# Mutating a nanobody against ENPP4

A lysine projecting from a helix of the target, human ENPP4, sat amid charged and aromatic side chains of the starting nanobody. All structures and binding outcomes described here were computed, and none was measured.

Target sequence: LPPKLLLVSFDGFRADYLKNYEFPHLQNFIKEGVLVEHVKNVFITKTFPNHYSIVTGLYEESHGIVANSMYDAVTKKHFSDSNDKDPFWWNEAVPIWVTNQLQENRSSAAAMWPGTDVPIHDTISSYFMNYNSSVSFEERLNNITMWLNNSNPPVTFATLYWEEPDASGHKYGPEDKENMSRVLKKIDDLIGDLVQRLKMLGLWENLNVIITSDHGMTQCSQDRLINLDSCIDHSYYTLIDLSPVAAILPKINRTEVYNKLKNCSPHMNVYLKEDIPNRFYYQHNDRIQPIILVADEGWTIVLNESSQKLGDHGYDNSLPSMHPFLAAHGPAFHKGYKHSTINIVDIYPMMCHILGLKPHPNNGTFGHTKCLLVDQWCI

Starting nanobody: EVQLVESGGGLVQPGGSLRLSCAASGFTFDDSRMSWVRQAPGKGLEWVADISQDGSEKDYVDSVKGRFTISRDNAKKSLYLQMNSLRAEDTAVYYCAKEGYDWLTGYSFDYRGQGTLVTVSS

Modelled complex:
């Protein structure tokens, strides 16, 4: 039988939630599998870039999804919620479901994952749901398990995406213990439902399951605002993205715009594109704007209005608050093994190995994850 | 088009009660989480309470816990806020809101009515 893999993302699941809250179902999952306590994600620490990094093994500058809001200076296209399905944006990389379903006698399925409803390189996931946040976890689970059980050619790679705890993290902030405890208990119940369904359908013993996330969440406050309008007139630039990493396209001389911004706040770093720290791997793509502003953790860049968010993400990827976790269970994985840290780009070559796929060129290091796998010598 | 019409506000003395109503149309009410938010004079919006699609889960800001009760009637497409033991600091315009989430643009509130004014004054 071909190996099968289900990749599950709970958006915005901060790594230290595992230590600070109770997860009986997830802990049972981990006990019989593996845990990576911190996954160092890619900068910027936003949803679309990091989900695409997981499935391509590439930094954002290489896969082209550099933010949730983008402008391509060569084609003059804007990436927004009305045109995020244009293959143009996605075609700078080949995600794992495309490589998988092009193999003889294999298909891929998606109960939502950024990009799976897009024909990337003229190839769309064999089975997929269009994104709709109103679709329940149960319905997503029903569809993905139906496809895993009943498809010809068989589904060997599948995704399942859920919006929590990201939505509640933005709403309440990660420091709201009462509300986050309730939300995280519900997520643990959903993990229990997932495992139980896989057992009831006879999938559990032969399916590899990865549960991970794209980023964490940090606390914001009305006391920690950076008012961009107080520093620079709107007429001097086009705003491509705002917070916590603002993307600035100058309408006047770039140096003049930079000089107006550089002293705007001690809680914000202002970078010319060529001065972006090398450790971000966030420079070599035309979709990265000539000036970016990077707020300090917990600070929000605003125009002339207050922020309604109590939690946010997108900050420096060295911050522990921005890191998710990874847990996995299945025939490819050890049982009861904990690992401290991997890079999010390392997940792709590991998944390719599990599925017997030749990875495309990528930034991941297979050696970082080989200790998770039963078929590898771990020294 | 989403329409939310709030009613039930008024002038009340401290310790009094009011019941706010919100009539919803233009969307599938049963599929959406709903919220009450408020705006005190000269202040920003404050989230007050929210309720799940089936009404089974309810959340409140600490300042109103034990005094306010959110509820919904999906057959009538209506959202309610029962406000007891009102205090001067509860004075605000109250808005009914449809909550939304999009994986690209994130968490959002959508409120469109004029709101309903609650004044708590001795």
């Amino acid at each position: 039988l071909p190996p099968k893999l289900l990749l599950v993302s709970f958006d915005g699941f901060r790594a230290d939630y595992l230590k600070n809250y109770e997860f009986p179902h997830l802990q049972n999952f981990i006990k019989e599998g593996v845990l990576v306590e911190h996954v160092k994600n890619v900068f910027i620490t936003k949803t679309f870039p990091n989900h695409y990094s997981i499935v391509t093994g590439l930094y954002e500058e290489s896969h082209g999804i550099v933010a949730n809001s983008m402008y391509d200076a060569v084609t003059k296209k804007h990436f927004s919620d009305s045109n995020d399905k244009d293959p143009f944006w996605w075609n700078e990389a080949v995600p794992i479901w495309v490589t998988n379903q092009l193999q003889e006698n294999r298909s891929s399925a998606a109960a939502m994952w950024p990009g799976t409803d897009v024909p990337i390189h003229d190839t769309i996931s064999s089975y997929f749901m269009n994104y709709n946040s109103s679709v329940s976890f149960e319905e997503r689970l029903n569809n993905i398990t139906m496809w895993l059980n009943n498809s010809n050619p068989p589904v060997t790679f599948a995704t399942l995406y859920w919006e929590e705890p990201d939505a509640s993290g933005h709403k309440y902030g990660p420091e709201d213990k009462e509300n986050m405890s309730r939300v995280l208990k519900k997520i643990d119940d959903l993990i229990g439902d997932l495992v139980q369904r896989l057992k009831m359908l006879g999938l559990w013993e032969n399916l590899n399951v990865i549960i991970t996330s794209d980023h964490g969440m940090t606390q914001c406050s009305q006391d920690r605002l950076i008012n961009l309008d107080s520093c620079i007139d709107h007429s001097y630039y086009t705003l491509i993205d705002l917070s916590p990493v603002a993307a600035i396209l100058p309408k006047i001389n770039r140096t003049e715009v930079y000089n107006k911004l550089k002293n705007c706040s001690p809680h914000m770093n202002v970078y010319l594109k060529e001065d972006i720290p090398n450790r971000f791997y966030y420079q070599h793509n035309d979709r990265i704007q000539p000036i970016i502003l990077v707020a300090d953790e917990g600070w929000t860049i605003v125009l002339n209005e207050s922020s309604q968010k109590l939690g946010d993400h997108g900050y420096d990827n060295s911050l522990p608050s921005m890191h998710p976790f990874l847990a996995a269970h299945g025939p490819a994985f050890h049982k009861g093994y904990k690992h401290s840290t991997i890079n999010i780009v390392d997940i792709y070559p590991m998944m390719c190995h599990i599925l017997g796929l030749k990875p495309h060129p990528n930034n991941g290091t297979f050696g970082h994850t080989k200790c998770l796998l039963v078929d590898q010598w771990c020294i | 088009e989403v329409q939310l019409v709030e009613s039930g506000g008024g002038l009340v003395q401290p310790g009094g009660s009011l019941r706010l109503s919100c009539a919803a149309s233009g969307f599938t009410f049963d599929d959406s989480r709903m919220s009450w938010v408020r705006q005190a004079p000269g202040k920003g919006l404050e989230w007050v309470a929210d309720i799940s699609q089936d009404g089974s889960e309810k959340d409140y800001v600490d300042s109103v816990k034990g005094r306010f009760t959110i509820s919904r009637d999906n057959a009538k497409k209506s959202l309610y806020l029962q406000m007891n033991s009102l205090r001067a600091e509860d004075t605000a315009v109250y808005y009914c809101a449809k909550e939304g989430y999009d994986w690209l643009t994130g968490y959002s509130f959508d409120y469109r009515g004029q709101g309903t004014l609650v004044t708590v004054s001795s």

Numbering runs sequentially along each chain, without an antibody scheme. The lysine, target K171, formed salt bridges with binder D50 and E99. In the binder's CDR3, W103 lay against target F48, M112, W113, P114, Y131 and Y161, while L104 reached target F48, N68, F79, D81 and D84. In CDR2, E57 and D59 paired with target K186 and R182, respectively. Each mutant was built on the current lead, initially this starting design.

1. Judged against the starting design, the S32->Y, R33->Y, Y111->S mutant had a looser predicted hold on the target. Replacing binder R33 removed a positive charge near target K171, which should have eased repulsion, but Y33 made no lasting contact. Binder positions 32 and 111 engaged nothing before or after, so the contacts left the loss unexplained.

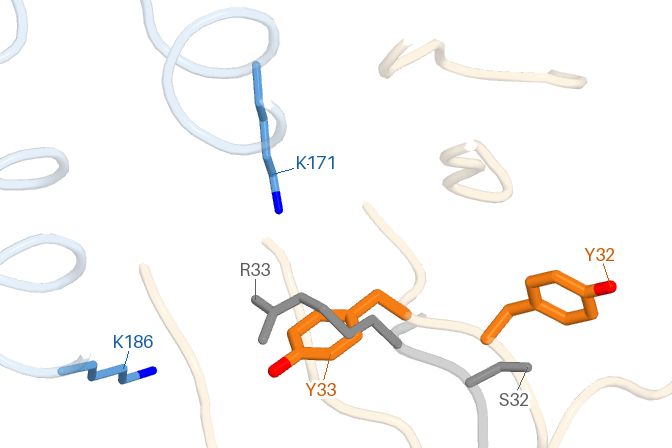
Binder R33->Y and S32->Y near target K171 and K186, with old side chains gray, new ones orange and target residues blue. Each close-up shows one of several predicted models, with close polar atoms joined by dashes; the text follows the consensus of the predictions, so the two can differ.

2. The predicted affinity conferred by S32->Y, R33->A and S52->R exceeded that of the starting design. Binder A33 no longer placed a like charge beside target K171, binder R52 grazed target S134, and binder Y32 stayed out of contact. Relief of repulsion may have helped, but the previous mutant shared it, so alanine's small size or the accompanying mutations presumably mattered too. This became the current lead.

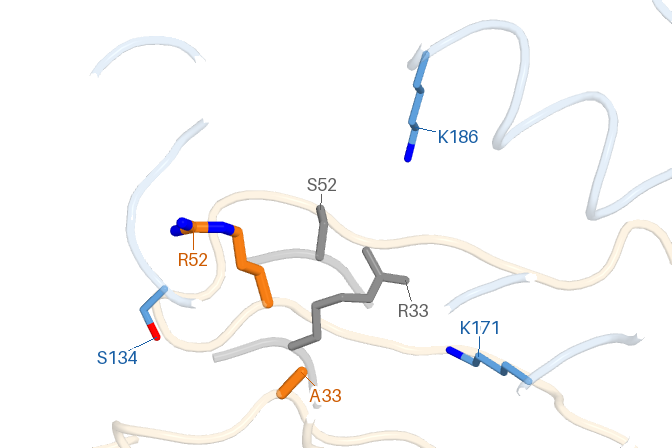
Binder S52->R and R33->A with target S134, K171 and K186.

3. For R52->K with G100->S, modelled binding was slightly lower. The lysine kept the charge at binder position 52 but lost the glancing contact with target S134, and binder position 100 had no stable partner in either form. Neither mutation was kept.

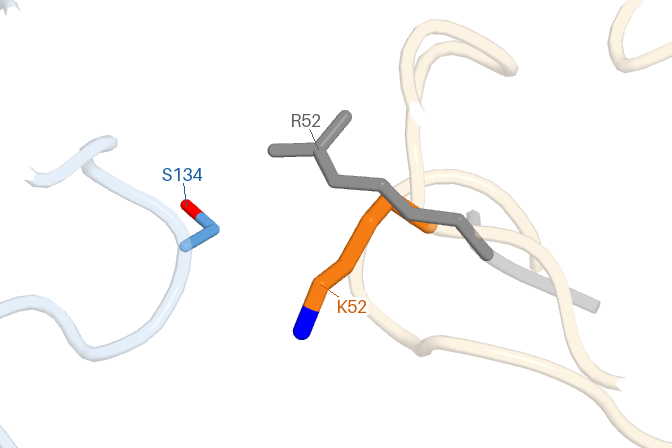
Binder R52->K beside target S134.

4. Against the current lead, the D59->P, Y101->N, D102->M mutant's predicted hold was far looser. Binder D59 had formed salt bridges with target R182 and K186. Binder Y101 had rested on target E163, D166 and A167, hydrogen bonding to D166 and, through the backbone, to S133. The mutant could not be placed reliably, so its contacts were unknown. Disturbing those anchors plausibly outweighed removing binder D102's charge near target D81.

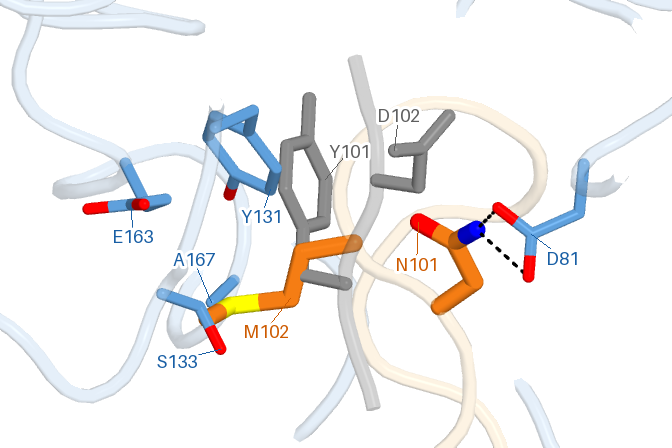
Binder Y101->N and D102->M with target D81, Y131, S133, E163 and A167, the old binder overlaid on the new pose.

5. The computed affinity with R52->Y and D59->E trailed that of the current lead. Binder Y52 lost the light touch on target S134, and binder E59, although still acidic, no longer bridged to target R182 and K186. Glutamate's extra methylene may have misplaced the carboxylate, since salt bridges depend on geometry as well as charge.

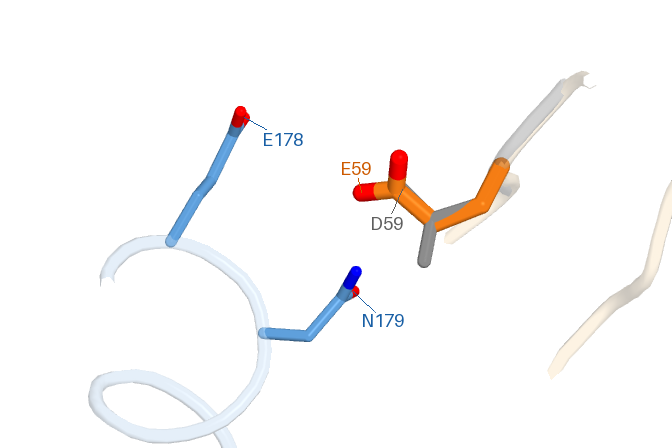
Binder D59->E with target E178 and N179, the old binder overlaid on the new pose.

6. For R52->Y, D59->Y, G100->S and D102->N, predicted binding was higher. Binder Y59 traded salt bridges for packing against target Y172, N179, R182 and V183, while binder E57 picked up a bridge to R182. Binder Y52 settled against target K186, binder N102 removed a negative charge near target D81, and binder S100 remained without a partner. Because Y52 also appeared in mutant 5, the broad aromatic contact at 59 was an attractive explanation, though not an isolated one. All four mutations were carried forward.

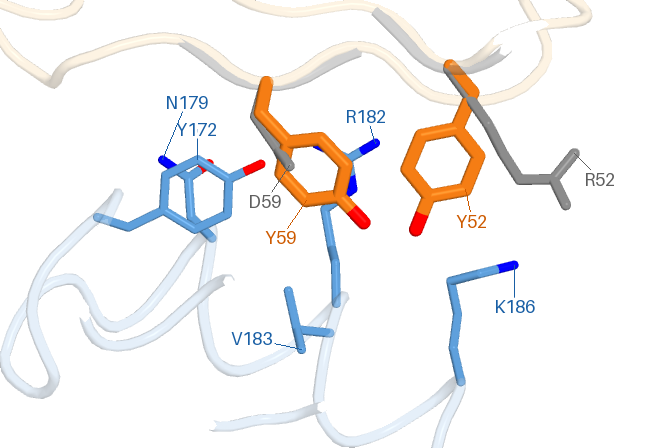
Binder D59->Y and R52->Y with target Y172, N179, R182, V183 and K186, the old binder overlaid on the new pose.

7. Compared with this new lead, the N102->D, W103->I, F109->W mutant had a far looser modelled grip. Binder I103 retained part of tryptophan's footprint but no longer reached target M112 or W113. Binder D102 restored the like charge near target D81, while binder W109 met target Q308 as phenylalanine had. An underfilled hydrophobic pocket and renewed repulsion could both have contributed.

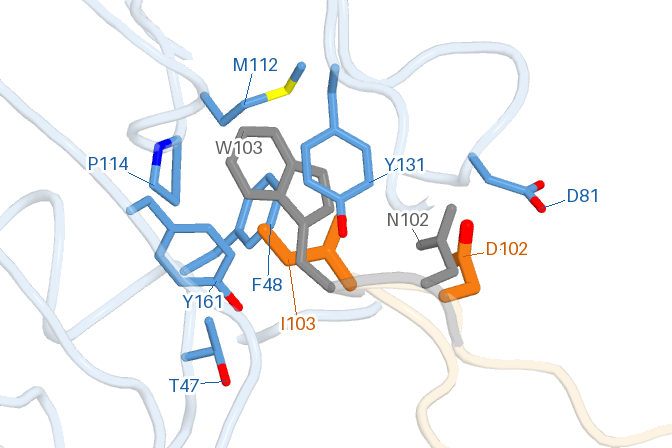
Binder W103->I and N102->D with target F48, D81, M112, P114, Y131 and Y161.

8. The affinity expected from W103->Y and L104->K fell below the current lead's. Binder Y103 gained hydrogen bonds to target T47 and K85 but lost target M112 and W113. Binder K104 formed salt bridges with target D81 and D84. Elsewhere, new backbone hydrogen bonds appeared, while CDR2 lost some packing on target V183 and K186. The added polar contacts apparently did not repay the lost packing.

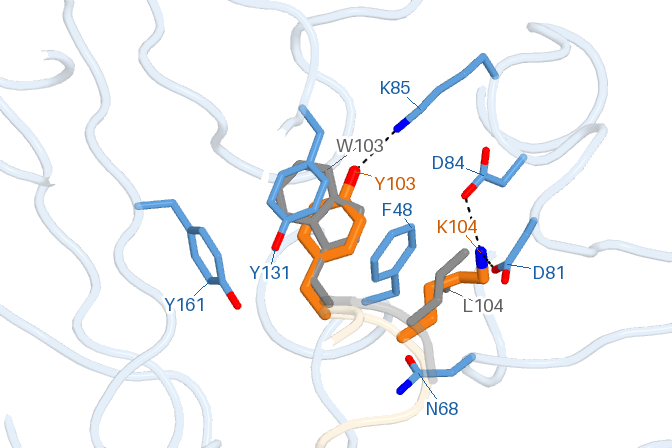
Binder W103->Y and L104->K with target F48, N68, D81, D84, K85, Y131 and Y161.

9. For N102->D, W103->I and S108->E, computed binding was far lower. Binder I103 gave up target M112, W113 and P114, and neither new acid found a lasting partner. Binder Y52 and E57 also stopped packing against target K186, and E57 lost its bridge to target R182. Poorer filling at binder position 103 was again a likely contributor.

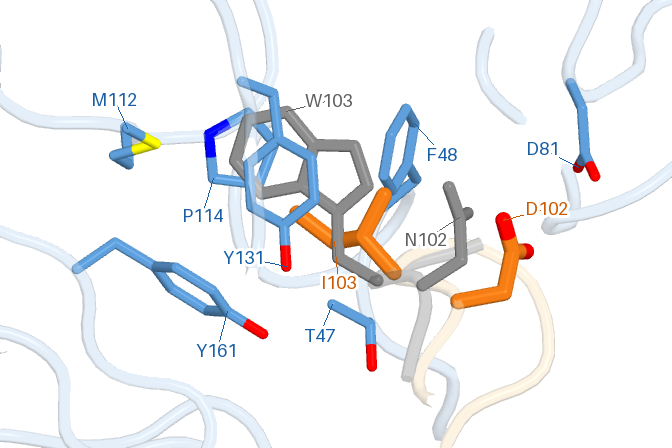
Binder W103->I and N102->D with target T47, F48, D81, M112, P114, Y131 and Y161.

10. Judged against the current lead, the Y107->F mutant's predicted hold was firmer. The ring still lay against target K171, and binder E99 now packed against that lysine too, although binder D62 came near the like charge of target E178. This lone mutation tied the gain to removing a hydroxyl, perhaps one that was poorly accommodated, but the contacts did not settle why. F107 was carried forward.

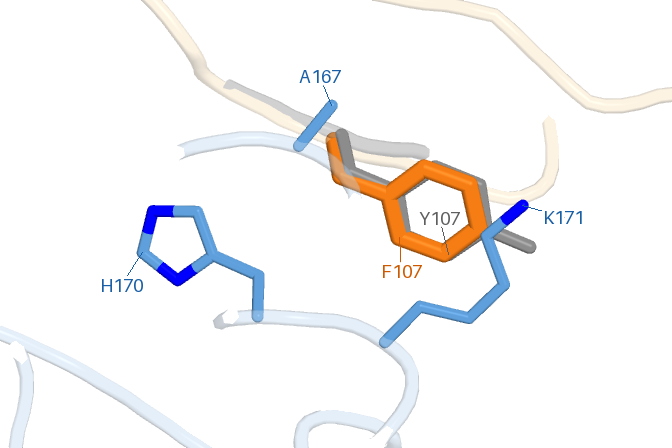
Binder Y107->F with target A167, H170 and K171.

11. The modelled affinity conferred by K58->Q and E99->Y trailed far behind the current lead's. Binder Y99 still touched target K171 but could not replace glutamate's salt bridge, and binder Q58 lacked the earlier backbone hydrogen bond to target R182. Binder D50 also let go of target Y172. New hydrogen bonds from binder Y52 and Y59 did not compensate, suggesting that charge pairing around the target lysine mattered, although the two mutations were not separated.

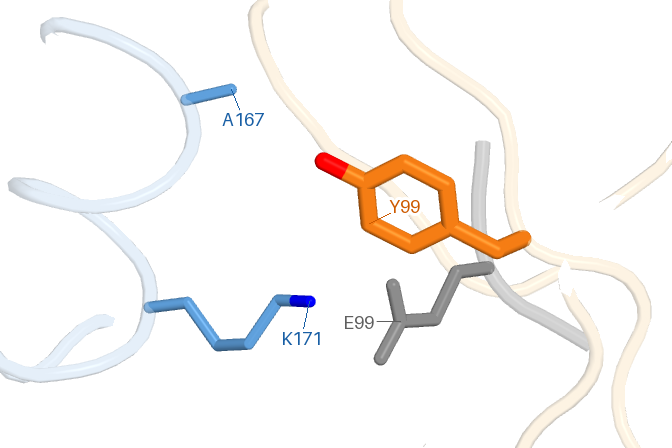
Binder E99->Y with target A167 and K171.

12. For W103->I, G106->D and F107->Y, predicted binding was far lower. Binder I103 again missed target M112, W113 and P114. Binder D106, replacing a glycine without contacts, touched target H170 and bridged to target K309, but sat near the acidic target residues D166 and D312. Binder Y107 added packing on H170 while undoing the mutation favored earlier. Any of the three could have hurt.

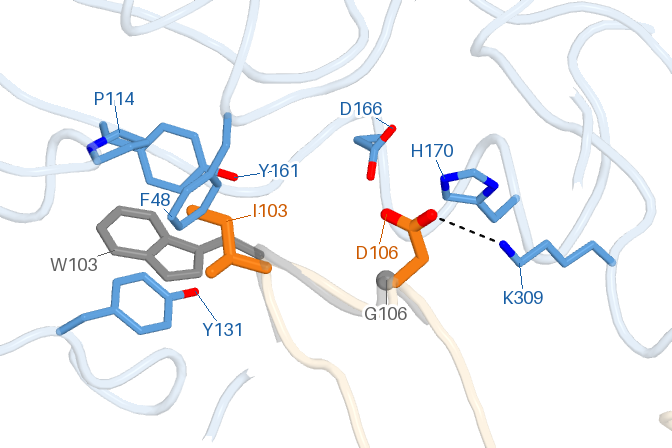
Binder W103->I and G106->D with target F48, P114, Y131, Y161, D166, H170 and K309.

13. Relative to the current lead, the Y52->W, L104->K, Y111->H mutant's computed hold was about the same. Binder W52 stayed against target K186 and added a hydrogen bond to target Y172. Binder K104 exchanged some of leucine's packing for salt bridges with target D81 and D84, and binder position 111 remained uninvolved. The effects may have been small or may have cancelled, and the lead was unchanged.

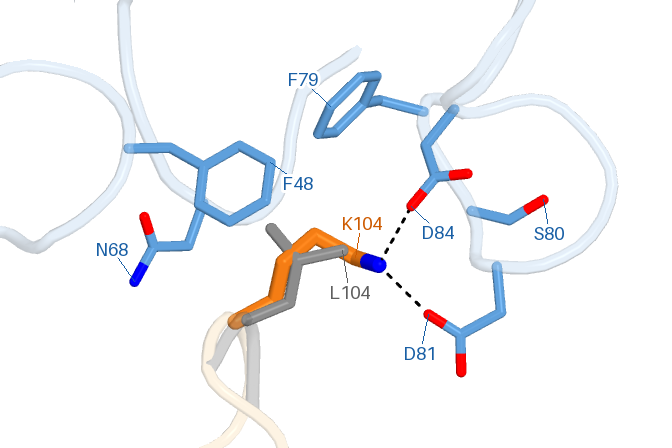
Binder L104->K with target F48, N68, F79, S80, D81 and D84.

14. The predicted affinity with Y52->W, W103->I and Y111->H fell short of the current lead's. Binder W52 again bonded to target Y172, binder H111 found no partner, and binder I103 lost target M112, W113 and P114. This mutant differed from the previous one only at positions 103 and 104, strengthening the inference that losing W103 was costly.

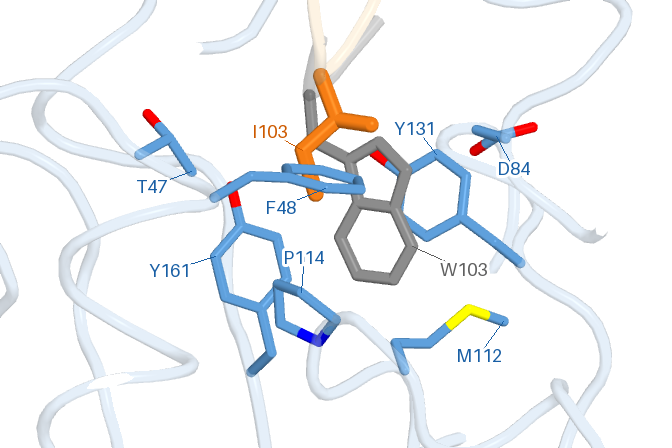
Binder W103->I with target T47, F48, D84, M112, P114, Y131 and Y161.

15. For Y52->W with K98->R, modelled binding was higher. Binder W52 preserved the packing on target K186 and gained the hydrogen bond to target Y172, as suits an indole with a broad face and an NH donor. Binder position 98 made no persistent contact as either residue. Tryptophan was thus the more visible explanation, though an indirect effect of arginine remained possible. Both mutations were kept.

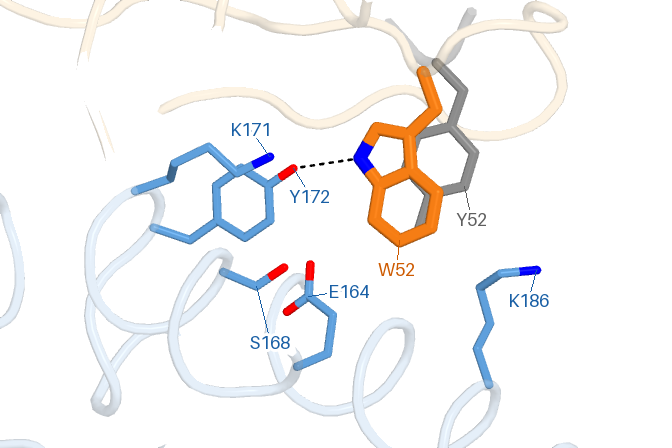
Binder Y52->W with target E164, S168, K171, Y172 and K186.

Mutant 15 was the best design overall, with predicted binding far stronger than at the start. It carried S32->Y, R33->A, S52->W, D59->Y, K98->R, G100->S, D102->N and Y107->F.

Final nanobody: EVQLVESGGGLVQPGGSLRLSCAASGFTFDDYAMSWVRQAPGKGLEWVADIWQDGSEKYYVDSVKGRFTISRDNAKKSLYLQMNSLRAEDTAVYYCARESYNWLTGFSFDYRGQGTLVTVSS

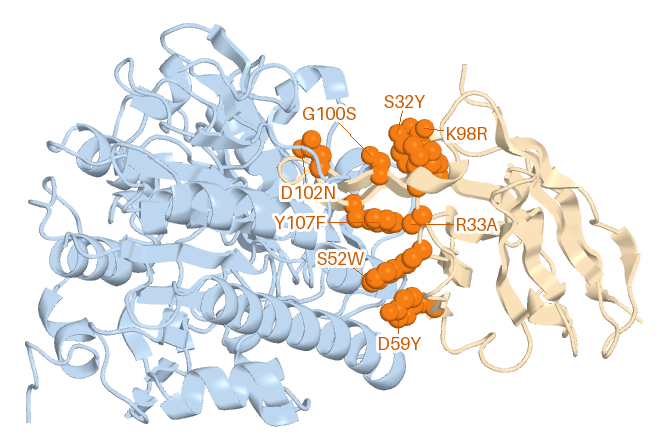
The whole final complex, with the target pale blue, the binder pale orange and side chains that differ from the start as orange spheres.

The predictions favored a binder with tryptophan at 103, large enough to span target F48, M112, W113, P114, Y131 and Y161. Beside it, binder Y101 met target E163, D166 and A167, and leucine sufficed at 104, where lysine's salt bridges brought no evident advantage. Around target K171, the preferred binder had acids at 50 and 99, phenylalanine at 107 and a small neutral residue at 33. Along target Y172 to K186, it offered aromatic W52 and Y59, with E57 supplying the salt bridges.

The predictions argued against shrinking binder W103, since every mutant that did so lost ground. More tentatively, because these mutations always came with others, they disfavored replacing binder E99 or Y101, putting proline or glutamate at 59, and placing acids at 102 or 106, near the target's own aspartates.